# Fitting a nanobody to an IS200-like transposase domain

How does a binder grip a surface where aromatic rings and other nonpolar groups lie among histidines and acidic side chains? Covering nonpolar atoms is usually favorable, but burying a polar group without a partner has a cost. That is the problem facing a nanobody at this site on a transposase IS200-like domain-containing protein from Bacteroidales. Every structure and every effect on binding described here comes from computation, not experiment.

The target: MEEKHYTQRKTPRAYFHNYDAGNYFITICTAFKKHYFGEIYHDKMTLSPIGEYCKMQWEQLTAHYPYATVPLFVVMPNHVHAIVCVEKEKNKARYRPTLGIVVGGIKREVSMFARHHGFDFGWQARYHDHIIRNSEDCNRVAEYIENNVARWQQDCFYG

The starting nanobody: QWQLVESGGGLVQAGGSLRLSCTASGRTFSGYYMGWYRQTAGNEREWVAFISNSGRTFYADSVKGRFTISRDNAKNTVYLQMNSLKPEDTAVYYCARFPQVRRLYGFRFYWGQGTPVTVSS

In silico complex, binder last:
Amino acid sequence: MEEKHYTQRKTPRAYFHNYDAGNYFITICTAFKKHYFGEIYHDKMTLSPIGEYCKMQWEQLTAHYPYATVPLFVVMPNHVHAIVCVEKEKNKARYRPTLGIVVGGIKREVSMFARHHGFDFGWQARYHDHIIRNSEDCNRVAEYIENNVARWQQDCFYG
Amino acid sequence: QWQLVESGGGLVQAGGSLRLSCTASGRTFSGYYMGWYRQTAGNEREWVAFISNSGRTFYADSVKGRFTISRDNAKNTVYLQMNSLKPEDTAVYYCARFPQVRRLYGFRFYWGQGTPVTVSS
């Protein structure tokens, strides 16, 4: 029987699961969960200057790391969720780039921006990653990211 | 209490220019970042430009090279000079005061009432 999902056609999430790549769900938090990136008011996100720069870094990630793509991400007041795909065939370097290199690069760029502009800013150390293993897992993660702003008050980072 | 009042919006043909002003009443805003956002019906407010308390600026890619933000702290006024206007710049433009990050607990953006800008082709 043919499966018909409006959400799957509108959001081709199985399209994000690349069998020739590592597919990761990433969470990066600000220091002490401070709302450095902006605010949510009436279910609408408004990004601070640091939040806008952070968003631009995620949008431009593949320009800096050609072997990595970010099909979906969200910048929340105190954290970022992203799907990151690291593709083997686009990586021509002799060493294996790790997810840590990509995440560390974005964290560094945002921190440098904040320092240059005189903002008090910090990240929580490290990041959390979850390997996306199949299309059903990918769909659950994508749905979570797409609704994160609307469900901010129920989020474990709310505060 | 303080309030922000935007002015200078209106109807302009594509390729034209407008200068928006945002004046604060009450306390000075010299110690604060200031910014411009814009909003079309049914959409979230979109960032346009920020200016730091020391005058450092940065811009959204869609307006870089065409728009210039500046401030006059003695007049409690921030400006947005908009050149080479395009129909997609049509929006209500809002001035915002952005407090220091350490005060984000109990913080909200302080917005003006907005000034409409229409760019016709």
């Amino acid at each position: 029987m043919e499966e018909k999902h409006y959400t799957q056609r509108k959001t081709p999430r199985a399209y994000f699961h690349n069998y020739d790549a590592g597919n990761y769900f990433i969470t990066i938090c600000t220091a002490f969960k401070k709302h450095y990136f902006g605010e949510i008011y009436h279910d609408k996100m408004t990004l601070s200057p640091i939040g806008e720069y952070c968003k631009m870094q995620w949008e431009q990630l593949t320009a800096h790391y050609p072997y990595a793509t970010v099909p979906l991400f969200v910048v929340m007041p105190n954290h970022v969720h992203a799907i990151v795909c690291v593709e083997k065939e686009k990586n021509k370097a002799r060493y294996r780039p790790t997810l840590g290199i990509v995440v560390g690069g974005i964290k560094r760029e945002v921190s440098m921006f904040a320092r240059h502009h005189g903002f008090d800013f910090g990240w929580q150390a490290r990041y959390h990653d979850h390997i996306i293993r199949n299309s059903e897992d990918c769909n659950r993660v994508a749905e979570y990211i797409e609704n994160n702003v609307a469900r901010w008050q129920q989020d474990c980072f709310y505060g | 209490q303080w309030q922000l009042v935007e002015s200078g919006g209106g109807l302009v043909q594509a390729g034209g220019s407008l200068r928006l002003s945002c004046t604060a009443s009450g306390r000075t805003f010299s110690g604060y970042y200031m910014g411009w956002y814009r909003q079309t019906a049914g959409n979230e407010r979109e960032w346009v430009a920020f200016i730091s308390n020391s005058g450092r600026t940065f811009y959204a890619d869609s307006v870089k090279g065409r728009f210039t933000i500046s401030r006059d702290n003695a007049k409690n006024t921030v400006y947005l000079q908009m050149n080479s206007l395009k129909p997609e710049d049509t929006a209500v433009y809002y001035c915002a005061r952005f407090p220091q990050v350490r005060r984000l607990y109990g913080f909200r953006f302080y917005w003006g009432q907005g000034t409409p800008v229409t760019v016709s082709s």

Residues are numbered sequentially along each chain, not by an antibody scheme.

## Round 1: P99E and Y105P

In the binder's CDR3 loop, P99 has no steady target contact, while Y105 rests against target K34. Do P99E and Y105P loosen the binder's hold?

No, the predicted hold becomes far firmer, and both substitutions are carried forward. P105 meets target H35, their backbones forming a hydrogen bond, and binder Q100 gains one to the backbone of target D120. E99 finds no steady partner. Moving a rigid proline may reshape the loop favorably, though neither substitution can be credited alone.

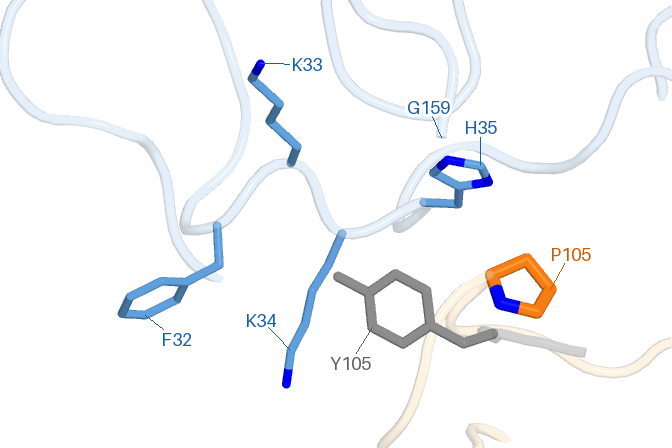
Y105P near target K34 and H35, with the old side chain gray, the new one orange and target residues blue. These views use one predicted model apiece and draw its polar contacts as dashes; the text goes by what most predictions agree on, which may be fewer bonds.

## Round 2: F98I and V101T

Also in CDR3, F98 touches target P49, and V101 now has no lasting contact. Is the variant with F98I and V101T a stronger binder?

Yes, it is predicted to be stronger, and it becomes the best design so far. I98 still meets P49, and T101 stays unengaged. Elsewhere, binder Y33 gains a hydrogen bond to target H117. A branched aliphatic side chain appears sufficient at 98.

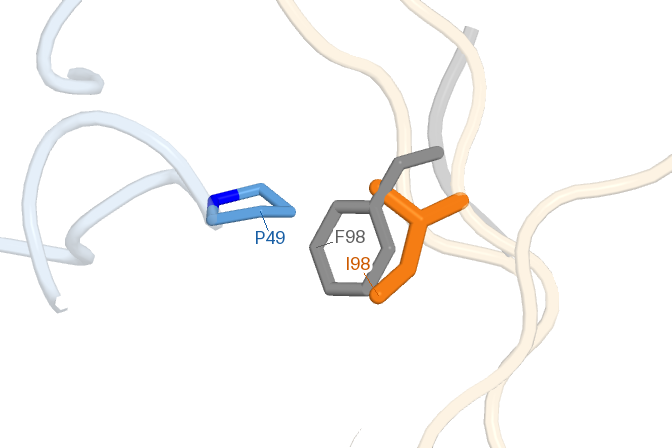
F98I beside target P49.

## Round 3: N53T, R56I and F58I

In CDR2, N53 has no steady partner. R56 lies against target H116 and H117, hydrogen-bonding to the H116 backbone, and F58 covers target E52, Y53, M56 and F113. Are N53T, R56I and F58I together a gain, a loss or neutral?

A predicted gain, and all three are kept. I56 retains both histidines without the hydrogen bond, I58 meets target Y53, F113 and H117, and T53 remains free. Compact nonpolar side chains may fit these rings better, though the individual contributions are unknown.

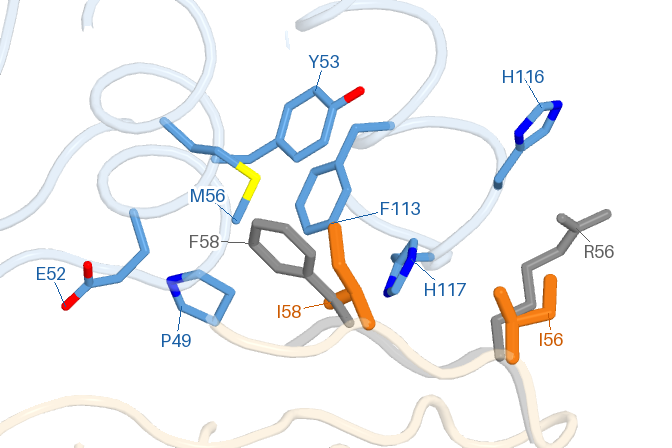
F58I and R56I near target Y53, F113, H116 and H117.

## Round 4: I56K and L104V

Binder I56 touches target H116 and H117, while L104 in CDR3 touches target H35. Do I56K and L104V hurt binding?

No, computed binding is essentially unchanged, and the round 3 design remains the best so far. Both new residues keep the same partners. Lysine's hydrocarbon stem can probably stand in for isoleucine.

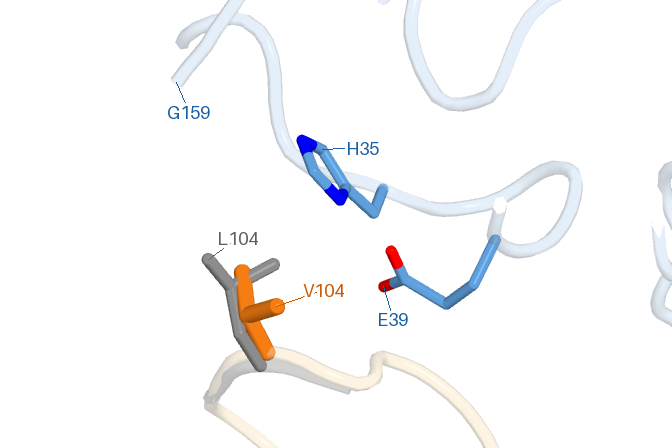
L104V near target H35, E39 and G159.

## Round 5: F50S and F107Y

F50 in CDR2 lies against target P49 and E52. F107 in CDR3 nestles among target Y36, S48, P49, I50 and F119. Would F50S and F107Y hurt how the binder sticks?

Yes, they are predicted to hurt badly, and neither is kept. The variant cannot be placed reliably on the target, so its contacts are unknown. Serine removes a broad nonpolar face, and tyrosine may push a hydroxyl into a largely nonpolar pocket. Either could be responsible.

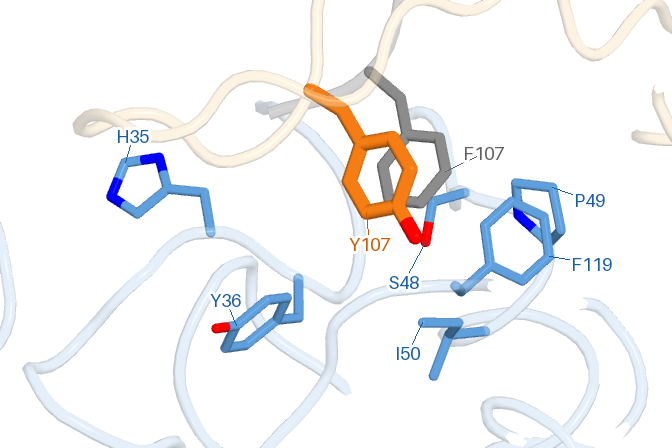
F107Y with target Y36, P49, I50 and F119.

## Round 6: I56L, Q100F and F107K

Binder I56 meets the target's histidine pair, and F107 occupies its pocket. Q100 in CDR3 touches target F119 and D120, hydrogen-bonding to the latter's backbone. Do I56L, Q100F and F107K reduce the hold?

Yes, the modelled hold is greatly reduced, and the variant is dropped. No dependable bound arrangement emerges. Burying lysine's charge would plausibly be costly, and phenylalanine lacks glutamine's hydrogen-bonding amide.

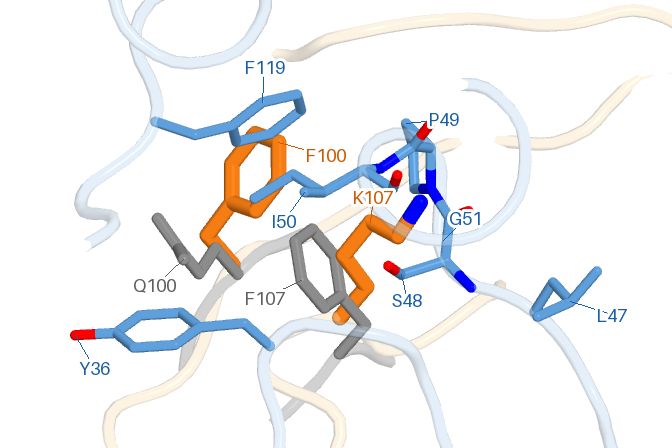
F107K and Q100F, laid onto the earlier design's pose, near target Y36, P49, I50 and F119.

## Round 7: F50H and Q100R

Binder F50 contacts target P49 and E52, and Q100 contacts target F119 and D120. Do F50H and Q100R make a stronger binder?

No, the prediction is a far weaker one, which is set aside. Arginine near an aspartate might suggest a salt bridge, but the complex is too uncertain to support one. Histidine may be too polar at 50, or arginine too long at 100.

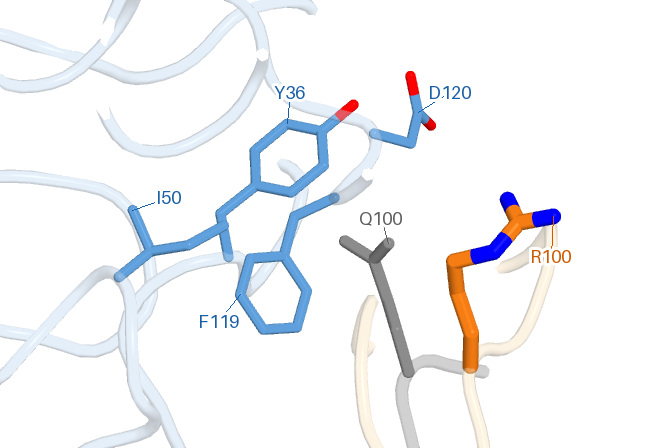
Q100R near target Y36, I50, F119 and D120.

## Round 8: F29I and Y33H

In CDR1, F29 makes no steady contact, whereas Y33 touches target P49, H117 and F119 and hydrogen-bonds to H117. Should we call F29I with Y33H a gain, a loss or neutral?

A large predicted loss, so neither stays. H33 keeps F119 and bonds to the H117 backbone, but leaves P49, and the binder shifts. The smaller ring probably spans this patch poorly, although I29, still without a partner, could alter the loop's shape.

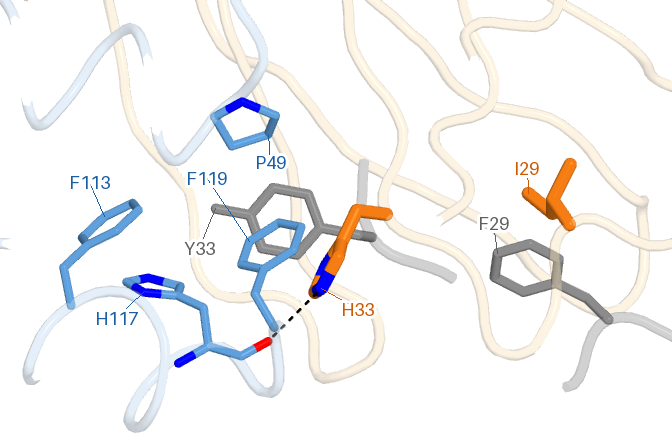
Y33H and F29I with target P49, F113, H117 and F119.

## Round 9: I56R, I58Y and F107L

Binder I56 and I58 together cover target Y53, F113, H116 and H117, while F107 sits in the pocket beside target P49. Do I56R, I58Y and F107L hurt binding?

Yes, predicted binding suffers, and the best design so far stands. The binder shifts, and R56 hydrogen-bonds to H116, but neither it nor Y58 retains H117. L107 reaches only target Y36 and F119. The lost packing seems to outweigh the new hydrogen bonding.

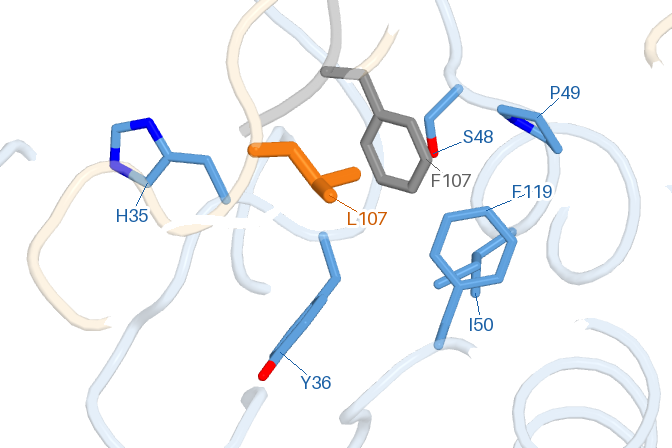
F107L among target Y36, S48, P49, I50 and F119.

## Round 10: I58W and P105R

Binder I58 meets target Y53, F113 and H117, and P105 now rests on target E39. Would I58W and P105R impair sticking?

Yes, they are expected to, and both are discarded. W58 adds target E52 and M56 but gives up H117. R105 merely grazes target H35, Y36 and G38, and binder G106 loses its backbone hydrogen bond to E39. Proline may have been holding that stretch in place.

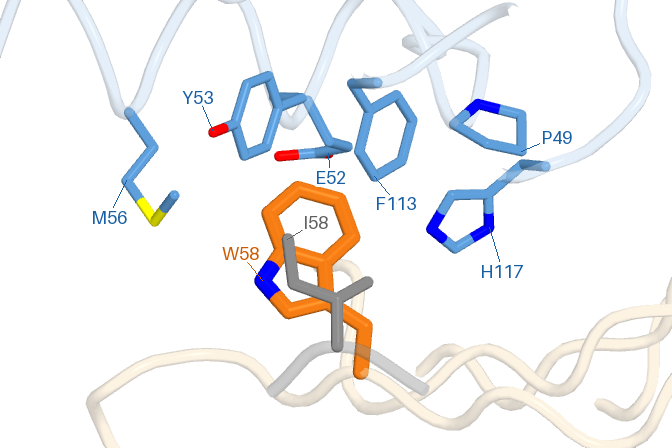
I58W near target E52, Y53, M56, F113 and H117.

## Round 11: I58M and Q100Y

Binder I58 sits among target Y53, F113 and H117, while Q100 engages target F119 and D120. Do I58M and Q100Y weaken the hold?

Yes, the computed hold is much weaker, and neither is retained. In a shifted complex, M58 keeps only F113, and Y100 hydrogen-bonds to D120 but leaves F119. Poorer coverage of the target's rings is a likely cause.

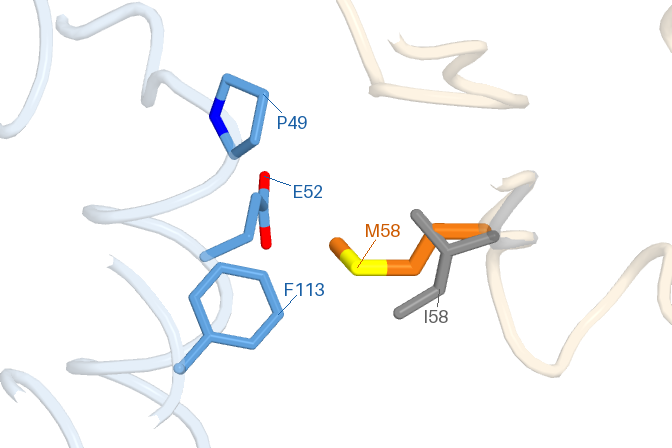
I58M, with the old binder laid onto the new pose, near target P49, E52 and F113.

## Round 12: S52G and I56W

In CDR2, S52 just brushes target H117, and I56 touches both H116 and H117. Is the variant with S52G and I56W a stronger binder?

No, it is predicted to be far weaker and goes no further. G52 has no steady contact, W56 trades H116 for target F113, and binder I58 loses H117. Tryptophan may crowd its neighbor, or glycine may loosen the loop.

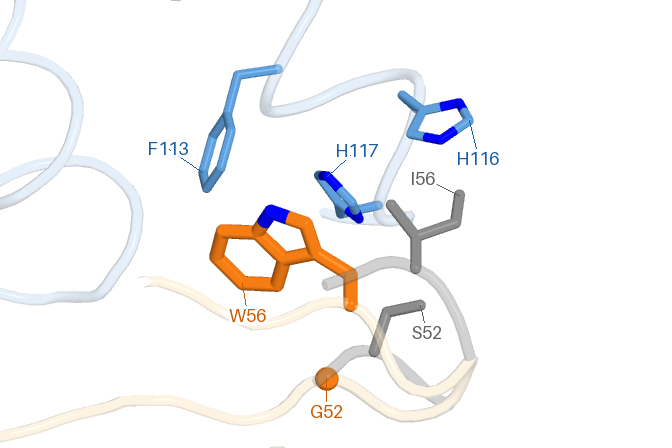
I56W and S52G beside target F113, H116 and H117.

## Round 13: I56K and I58Y

Binder I56 touches target H116 and H117, and I58 touches target Y53, F113 and H117. Do I56K and I58Y amount to a gain, a loss or no change?

A large computed loss, so the pair is dropped. K56 keeps only H117. Y58 leaves target Y53 and hydrogen-bonds to H117, while binder Y33 loses its own bond there. Since I56K is tolerated in round 4, suspicion falls on the tyrosine or on the combination.

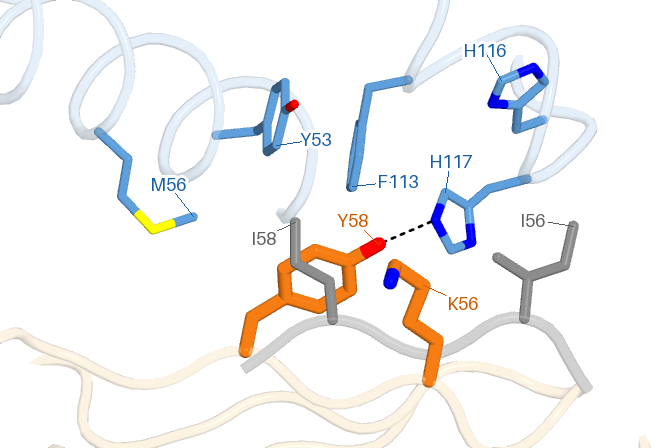
I58Y and I56K near target Y53, F113, H116 and H117.

## Round 14: F50T and I56L

Binder F50 covers target P49 and E52, and I56 leans on the histidine pair. Do F50T and I56L harm binding?

Yes, modelled binding falls sharply, and neither is adopted. T50 keeps only P49, and L56 scarcely reaches target H116. The binder shifts, and its Y33 no longer lies against P49 or H117. The ring at 50 may help seat the interface, though leucine's different branching could also matter.

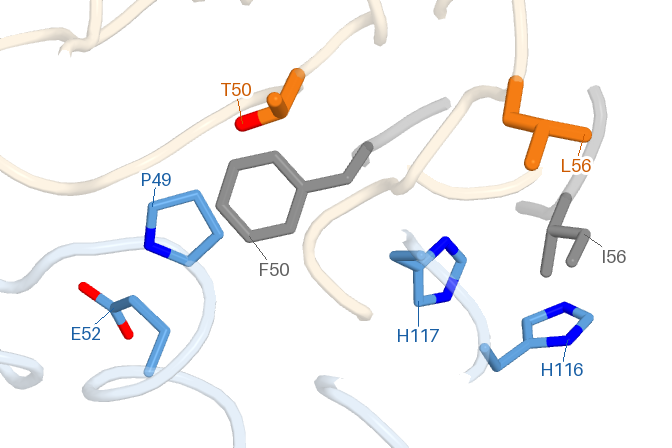
F50T and I56L with target P49, E52, H116 and H117.

## Round 15: Y33H, I56R and F107L

Binder Y33 and F107 both touch target P49 and F119, and I56 touches target H116 and H117. Would Y33H, I56R and F107L make the binder stick less well?

Yes, that is the prediction, and the variant is not kept. The binder shifts, H33 retains only F119, and L107 moves to target H35 and G38. New hydrogen bonds from R56 to H116 apparently cannot compensate. The contacts do not explain why this loss is milder than in round 8, which shares Y33H.

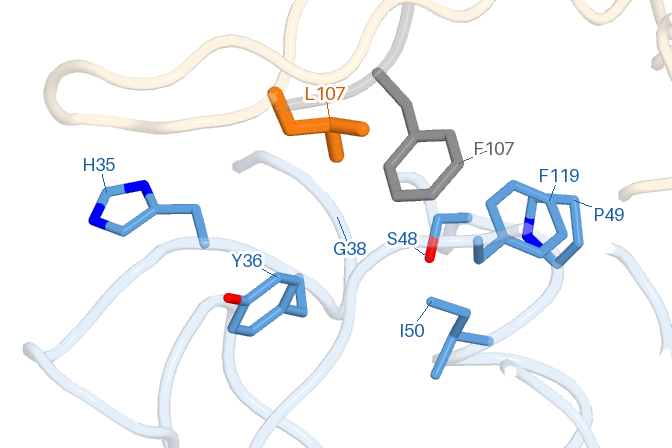
F107L with target H35, Y36, G38, P49 and F119.

## What this target asks of a binder

The best design overall comes from round 3. It carries N53T, R56I, F58I, F98I, P99E, V101T and Y105P, has a confidently modelled interface, and is predicted to bind far better than the start.

Its sequence: QWQLVESGGGLVQAGGSLRLSCTASGRTFSGYYMGWYRQTAGNEREWVAFISTSGITIYADSVKGRFTISRDNAKNTVYLQMNSLKPEDTAVYYCARIEQTRRLPGFRFYWGQGTPVTVSS

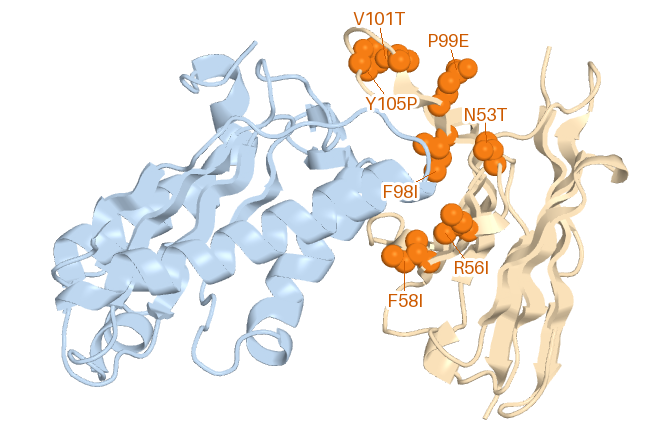
The final complex, with the target pale blue, the binder pale orange and side chains that differ from the start as orange spheres.

The predictions favor surrounding target P49 with binder Y33, F50, I98 and F107, with Y33 also hydrogen-bonding to target H117. They favor compact, branched isoleucines at 56 and 58 against target Y53, F113, H116 and H117, although lysine can be tolerated at 56. In CDR3, they favor glutamine at 100, bonded to the backbone of target D120, and proline at 105 beside target E39.

They disfavor variants that shrink the rings at 33, 50 or 107 or make them more polar, put tryptophan at 56, place aromatics or methionine at 58, or enlarge 100. Because every substitution comes with others, these preferences are inferences. Across the rounds, a new hydrogen bond does not appear to repay lost coverage of the target's central nonpolar patch.